The target is UPF0250 protein GCM10010995_09330 from Thiotrichales.

Target sequence: MSNNGKKETPENKKEQALPAETTKAEGSETKQTETLFEFPCRFPIKIMANPQKEVAEFVLNTLEKYIENPEKIEFTTRESKTGKYISITAIFEATSKEQLDNIYQALSGHPEIHMVL

Starting antibody Fv, numbered sequentially along each chain: VH: EVQLLESGGGLVQPGGSLRLSCAASGFTLSSYYISWVRQAPGKGLEWVSSIFASEGYTYYADSVKGRFTISRDNSKNTLYLQMNSLRAEDTAVYYCARANGGFNGRERQLSVWGQGTTVTVSS VL: QAVLTQPASLSASPGASASLTCTLRSGFYVDSFFIYWYQQKPGSPPQYLLRYDSDSDKQQGSGVPSRFSGSKDASANAGILLISGLQSEDEADYYCMIYSLRKIVFGGGTKLTVL

All structures and binding changes described here come from computation on predicted interfaces, not from measurement.

## Mutant 1: VH E55I + R108K

In the starting design, the first template, VH E55 forms a salt bridge with target K72, while VH R108 hydrogen-bonds to the backbone of target E68 and rests against P70. Changing both is predicted to impair binding, and no reliable pose emerges. Isoleucine cannot pair with a charge, and lysine has fewer hydrogen-bond donors than arginine, so either change could be responsible.

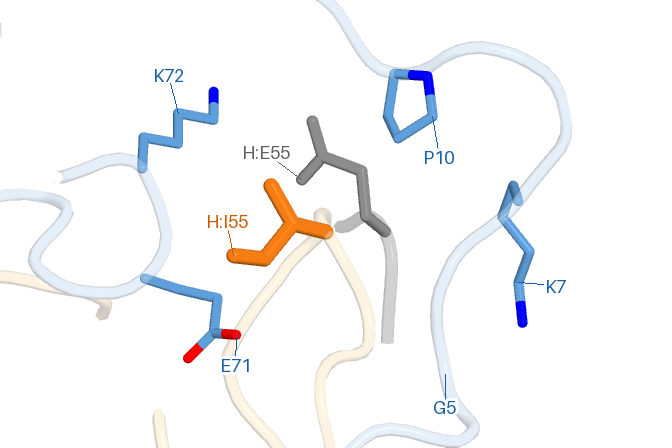
VH E55I near target E71 and K72, overlaid on the template's pose, with the old side chain gray, the new one orange and target residues blue. Only one of the repeated predictions is pictured each time, with dashes for its possible hydrogen bonds; the discussion ignores those that don't recur across predictions.

## Mutant 2: VH F103H + VL F33Y

Two phenylalanines give way to more polar rings: VH F103, which lies against target E68, and VL F33, against target N61. The mutant ranks lower and is set aside. Its placement is uncertain, but burying polar groups without hydrogen-bond partners is a plausible cost.

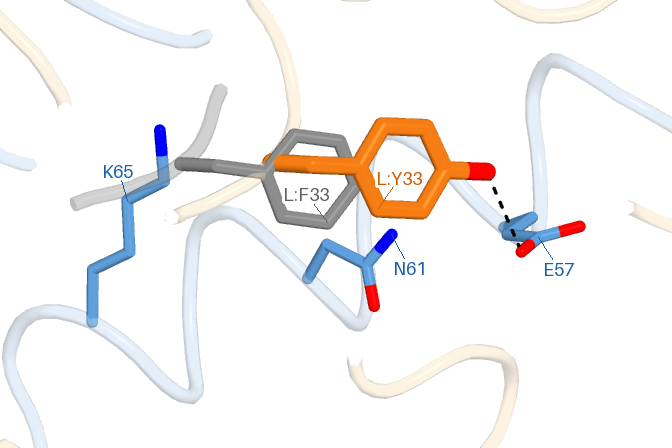
VL F33Y beside target E57, N61 and K65.

## Mutant 3: VH Y57Q + G105P

VH Y57 in CDR-H2 contacts target K6 and E71, and VH G105 in CDR-H3 grazes target E64, K65, I67 and E68. The pair is predicted to improve binding greatly and becomes the template.

In a shifted pose, VH P105 meets target E64, while VH Q57 hardly reaches E71. VH F103 gains contact with target P70 and E71, and VH R106 bonds to the K65 backbone, although VL L101 loses its hydrogen bond to N61. Proline restricts the backbone and may hold CDR-H3 in a suitable shape, but its effect is not isolated.

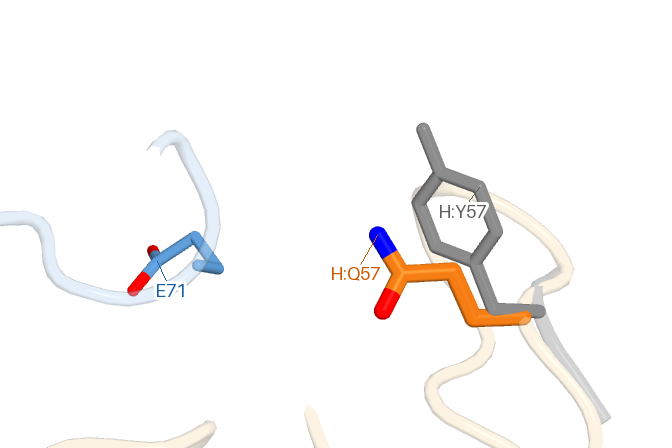
VH Y57Q beside target E71, with the old binder overlaid on the new pose.

## Mutant 4: VL G27I + D53Y + R102G

VL G27 skims target E54, and VL D53 pairs with target K65. VL R102 makes a salt bridge to target E64 and a hydrogen bond to the P70 backbone. The calculation strongly disfavors the three changes and yields no dependable pose. Removing the charged partners of both E64 and K65, neighbors on a target helix, is a likely reason.

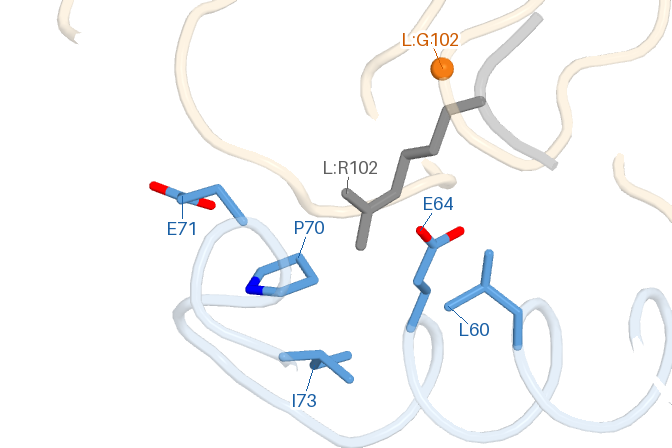
VL R102G in the template's pose, near target E64, P70 and E71.

## Mutant 5: VH F103Y + VL S100K

VH F103 covers target P70 and E71, and VL S100 hydrogen-bonds to target E57. This combination is predicted to be highly damaging, with contacts left unresolved. Lysine might seem to suit a glutamate, but it may be too long to replace serine here. The added tyrosine hydroxyl could also interfere.

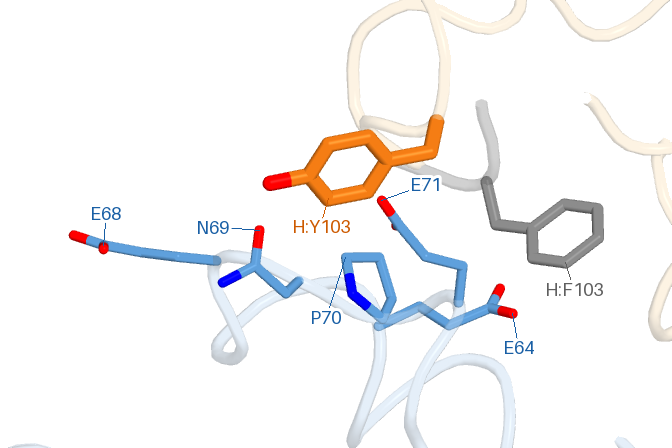
VH F103Y in the template's pose, beside target E68, P70 and E71.

## Mutant 6: VL D53A + S100Y

These changes replace VL D53, the salt-bridge partner of target K65, and VL S100, the hydrogen-bond partner of target E57. They are predicted to destabilize the complex severely. Without a trustworthy structure, the explanation rests on chemistry: alanine offers lysine no countercharge, and tyrosine carries its hydroxyl much farther out than serine does.

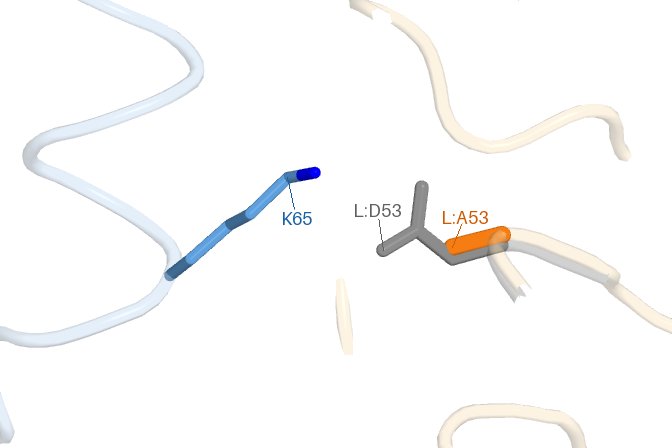
VL D53A facing target K65 in the template's pose.

## Mutant 7: VH R106K + VL Y99R + VL S100K

VH R106 bonds to the backbone of target K65, VL Y99 brushes target N61, and VL S100 bonds to target E57. The mutant ranks lower than the template.

It adopts a different pose, in which VL R99 and VL K100 form salt bridges with target E64 and E68, respectively, and VH K106 touches E71. The added positive charge may draw CDR-L3 toward other acidic residues. New salt bridges need not repay the loss of an existing arrangement.

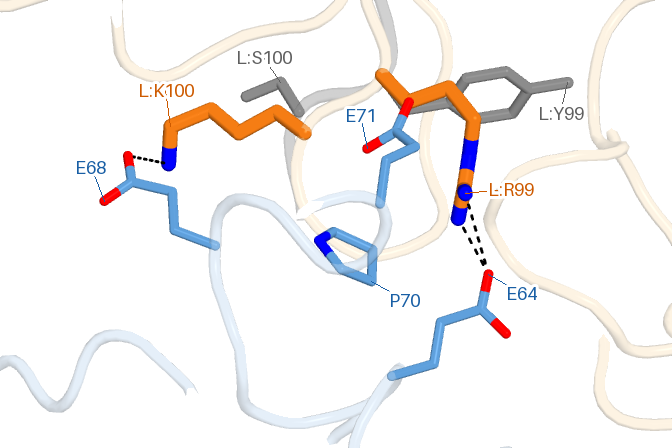
VL Y99R + S100K near target E64, E68 and E71, with the old binder overlaid on the new pose.

## Mutant 8: VL F28L + Y29R + Y99H

VL F28 lies across target E54 and E57, while VL Y29 and VL Y99 make glancing contact with target H110 and N61, respectively. Replacing all three is predicted to impair binding sharply, and the pose is undetermined. These modest contacts do not explain so large an effect; the rings may also support the binder's own loops.

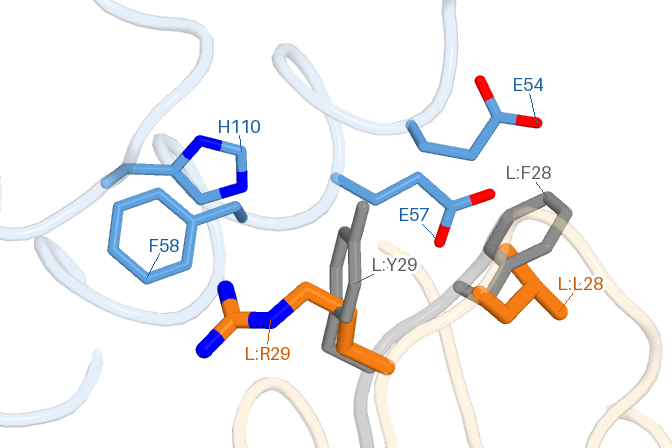
VL F28L + Y29R in the template's pose, near target E54, E57, F58 and H110.

## Mutant 9: VH R106D + VH R108T + VL S100H

In the template, VH R106 bonds to the target's K65 backbone, VH R108 pairs with target E64, and VL S100 bonds to target E57. The result ranks far lower, with no credible placement. Losing two arginines and adding an aspartate probably suits this glutamate-rich surface poorly, though the histidine may contribute.

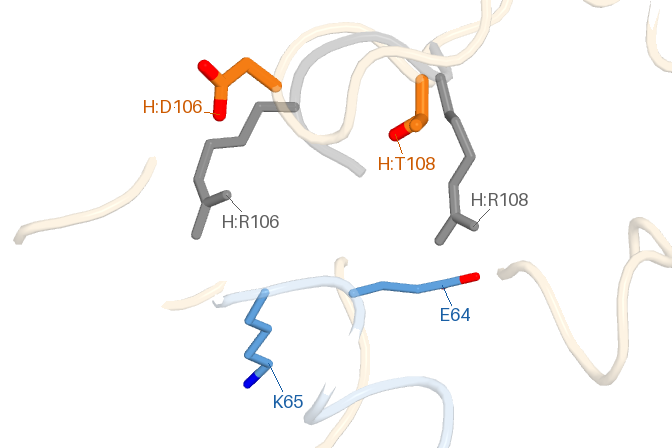
VH R106D + R108T in the template's pose, beside target E64 and K65.

## Mutant 10: VH F103Y + VL S100N + VL L101R

VH F103 sits on target P70 and E71, VL S100 bonds to target E57, and VL L101 nestles against target E57 and L60. The set is strongly disfavored by the calculation, and its contacts cannot be assigned. Arginine would put a charge where two leucines meet. Still, mutant 5 fares similarly with VL L101 intact, so the other positions remain suspects.

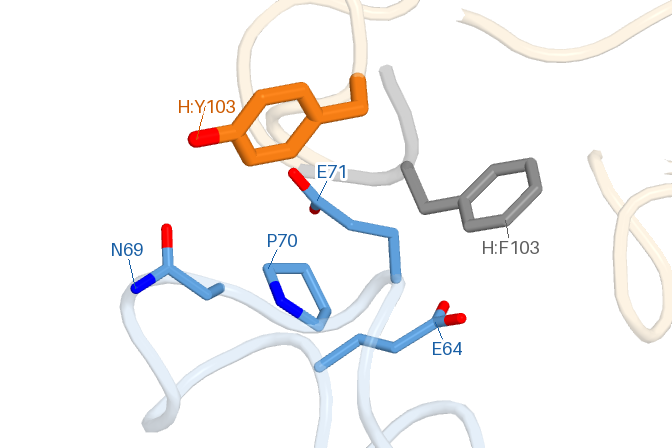
VH F103Y in the template's pose, near target N69, P70 and E71.

## Mutant 11: VH F103N + VL F28E

Polar residues replace two rings, VH F103 on target P70 and E71, and VL F28 on target E54 and E57. Together they are predicted to be advantageous, and both enter the template.

The pose shifts. VH N103 hydrogen-bonds to target E71, and VH N104 makes a backbone-to-backbone bond with target E68, while VH R106 and VH R108 lose their bonds to K65 and E64. Better polar pairing with the target loop may explain the gain. VL E28 sits near the like charge of target E57, so its contacts suggest no benefit.

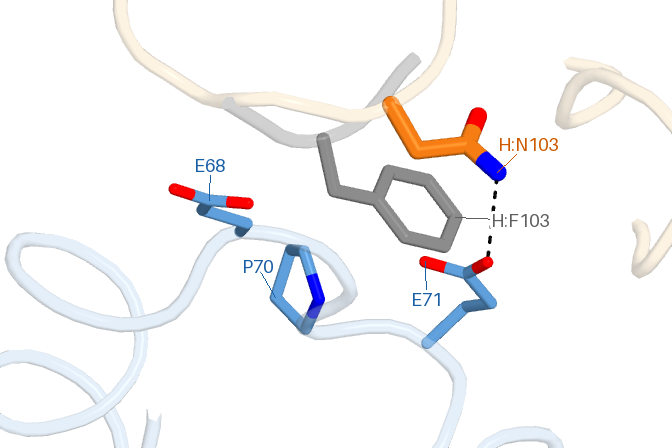
VH F103N near target E68, P70 and E71, with the old binder overlaid on the new pose.

## Mutant 12: VH Q57T + VH R108F + VL F33W

VH Q57 now contacts target E71, VH R108 just reaches target P70, and VL F33 leans on target N61. The changes are predicted to destabilize the complex markedly. No clear pose is available, but the bulky rings may crowd the interface, and a positive charge is lost near acidic residues.

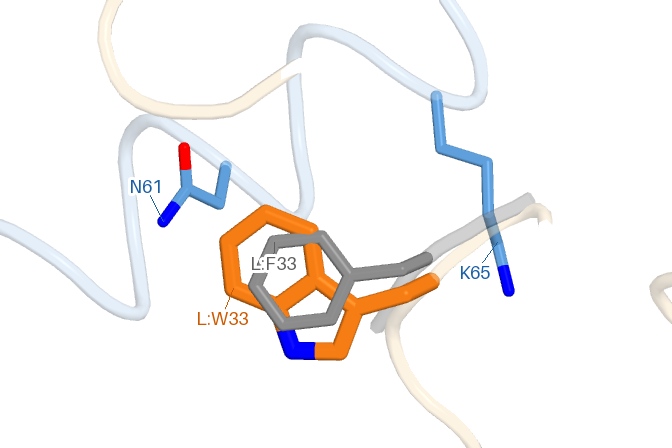
VL F33W in the template's pose, beside target N61 and K65.

## Mutant 13: VH R106E + VL F34D + VL L101Y

Target K65 is touched lightly by VH R106 and more fully by VL F34. VL L101 contacts target E57 and L60 and bonds through its backbone to N61. This mutant ranks far lower and lacks a reliable pose. Acids might attract K65, but they also add charge against an acidic face and remove a ring that probably shelters the lysine's hydrocarbon stem. Tyrosine may also overfill the leucine's site.

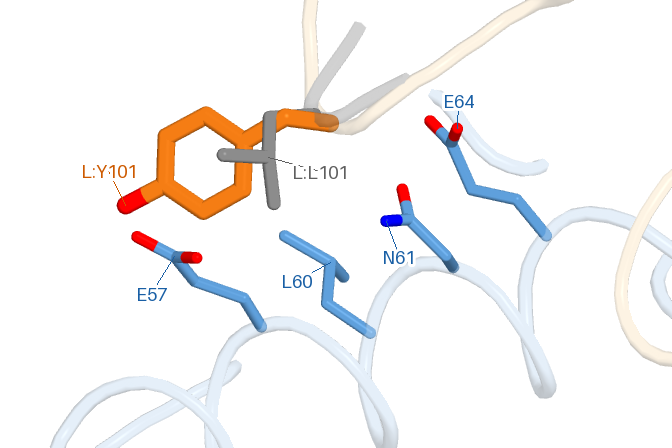
VL L101Y in the template's pose, among target E57, L60, N61 and E64.

## Mutant 14: VH Q57Y + N104R

VH Q57 touches target E71, and VH N104 lies against target E68, their backbones hydrogen-bonded. The pair is predicted to be tolerated, ranking about level, and the template stays.

With a shift in pose, VH Y57 reaches target K6, K7 and E71. However, VH R104 only grazes E68, and VH N103 loses its bond to E71. Broader packing appears to offset the lost hydrogen bonds.

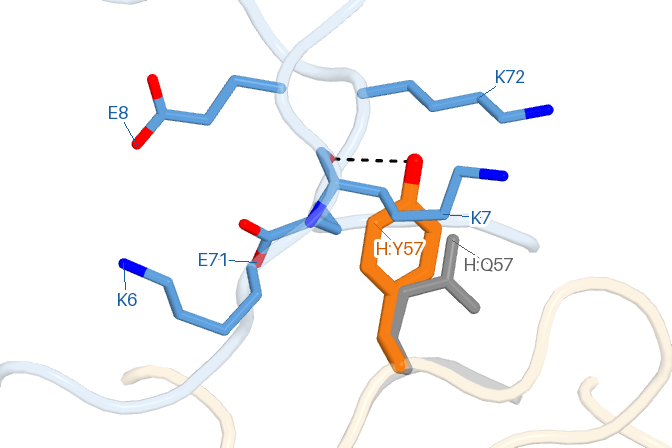
VH Q57Y near target K6, K7 and E71, with the old binder overlaid on the new pose.

## Mutant 15: VH N104Y + VL S32L

VH N104 shares a backbone bond with target E68, and VL S32 hydrogen-bonds to target T62. Enlarging both is predicted to be very damaging, and the geometry is left uncertain. Leucine lacks serine's hydroxyl and may crowd the target helix, while tyrosine could displace CDR-H3.

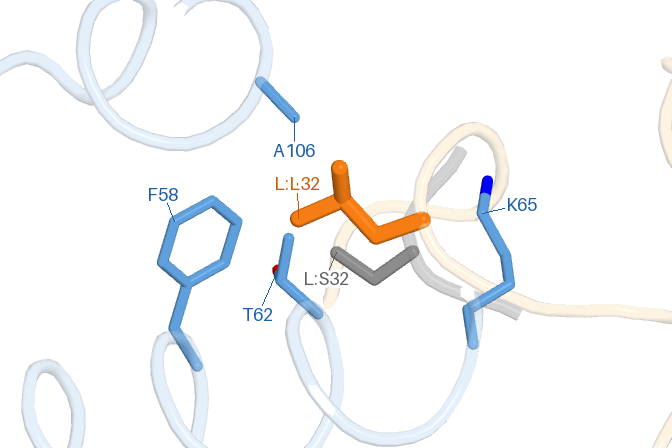
VL S32L in the template's pose, near target F58, T62 and K65.

## Mutant 16: VH F52S + Q57Y + N103K

VH F52, Q57 and N103 all contact target E71, the asparagine through a hydrogen bond. The combination is predicted to improve binding and becomes the template.

In the shifted pose, VH S52 scarcely touches E71, but VH Y57 and Y59 both rest on it. VH K103 lies against target E68, and VH R108 bonds to the E64 backbone. Hydrogen bonds from VH N104, VL S32 and VL S100 are lost. Serine may make room for the tyrosines, and lysine suits the acidic surroundings even without a salt bridge, but no single change can be credited.

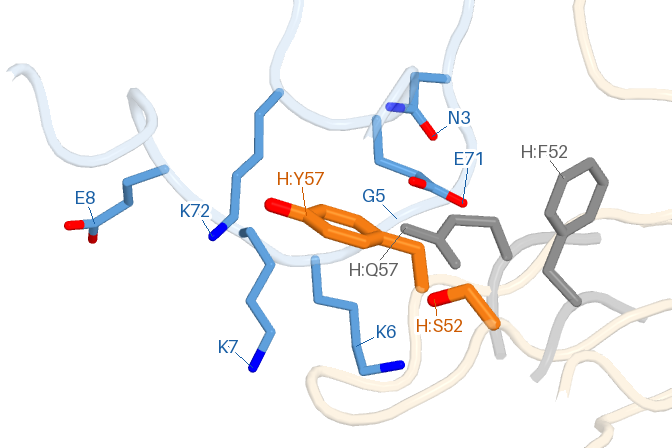
VH Q57Y + F52S near target G5, K6, E71 and K72.

## What the target wants

Mutant 16 is the best design overall and ranks far higher than the start in predicted binding. It carries VH F52S + F103K + G105P and VL F28E, with VH 57 back at tyrosine.

Final sequence: VH: EVQLLESGGGLVQPGGSLRLSCAASGFTLSSYYISWVRQAPGKGLEWVSSISASEGYTYYADSVKGRFTISRDNSKNTLYLQMNSLRAEDTAVYYCARANGGKNPRERQLSVWGQGTTVTVSS VL: QAVLTQPASLSASPGASASLTCTLRSGEYVDSFFIYWYQQKPGSPPQYLLRYDSDSDKQQGSGVPSRFSGSKDASANAGILLISGLQSEDEADYYCMIYSLRKIVFGGGTKLTVL

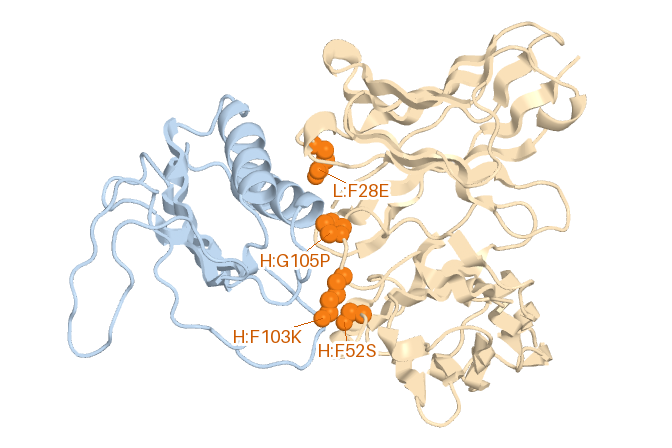
The final complex, with the target pale blue, the binder pale orange and side chains that differ from the start as orange spheres.

Along the target helix from E54 to Y66, the predictions favor close packing by VL, flanked by matched charges. VL L101 supplies an aliphatic contact for L60, small VL S32 fits beside F58, and the rings of VL F33 and F34 cover N61 and K65. Acidic VL D53 pairs with K65, while VL R102 engages E64 and the P70 backbone.

Along the target loop from I67 to K72, they favor proline at VH 105, lysine or asparagine at VH 103, and arginine at VH 108 to bond with the backbone. Tyrosines at VH 57 and 59 cover E71, although glutamine also serves at VH 57, and acidic VH E55 pairs with K72.

The calculation disfavors combinations that remove these charged partners, enlarge VL S32, F33, S100 or L101, or put an acid at VH 106. Because every mutant carries several changes, each preference for a single position remains an inference.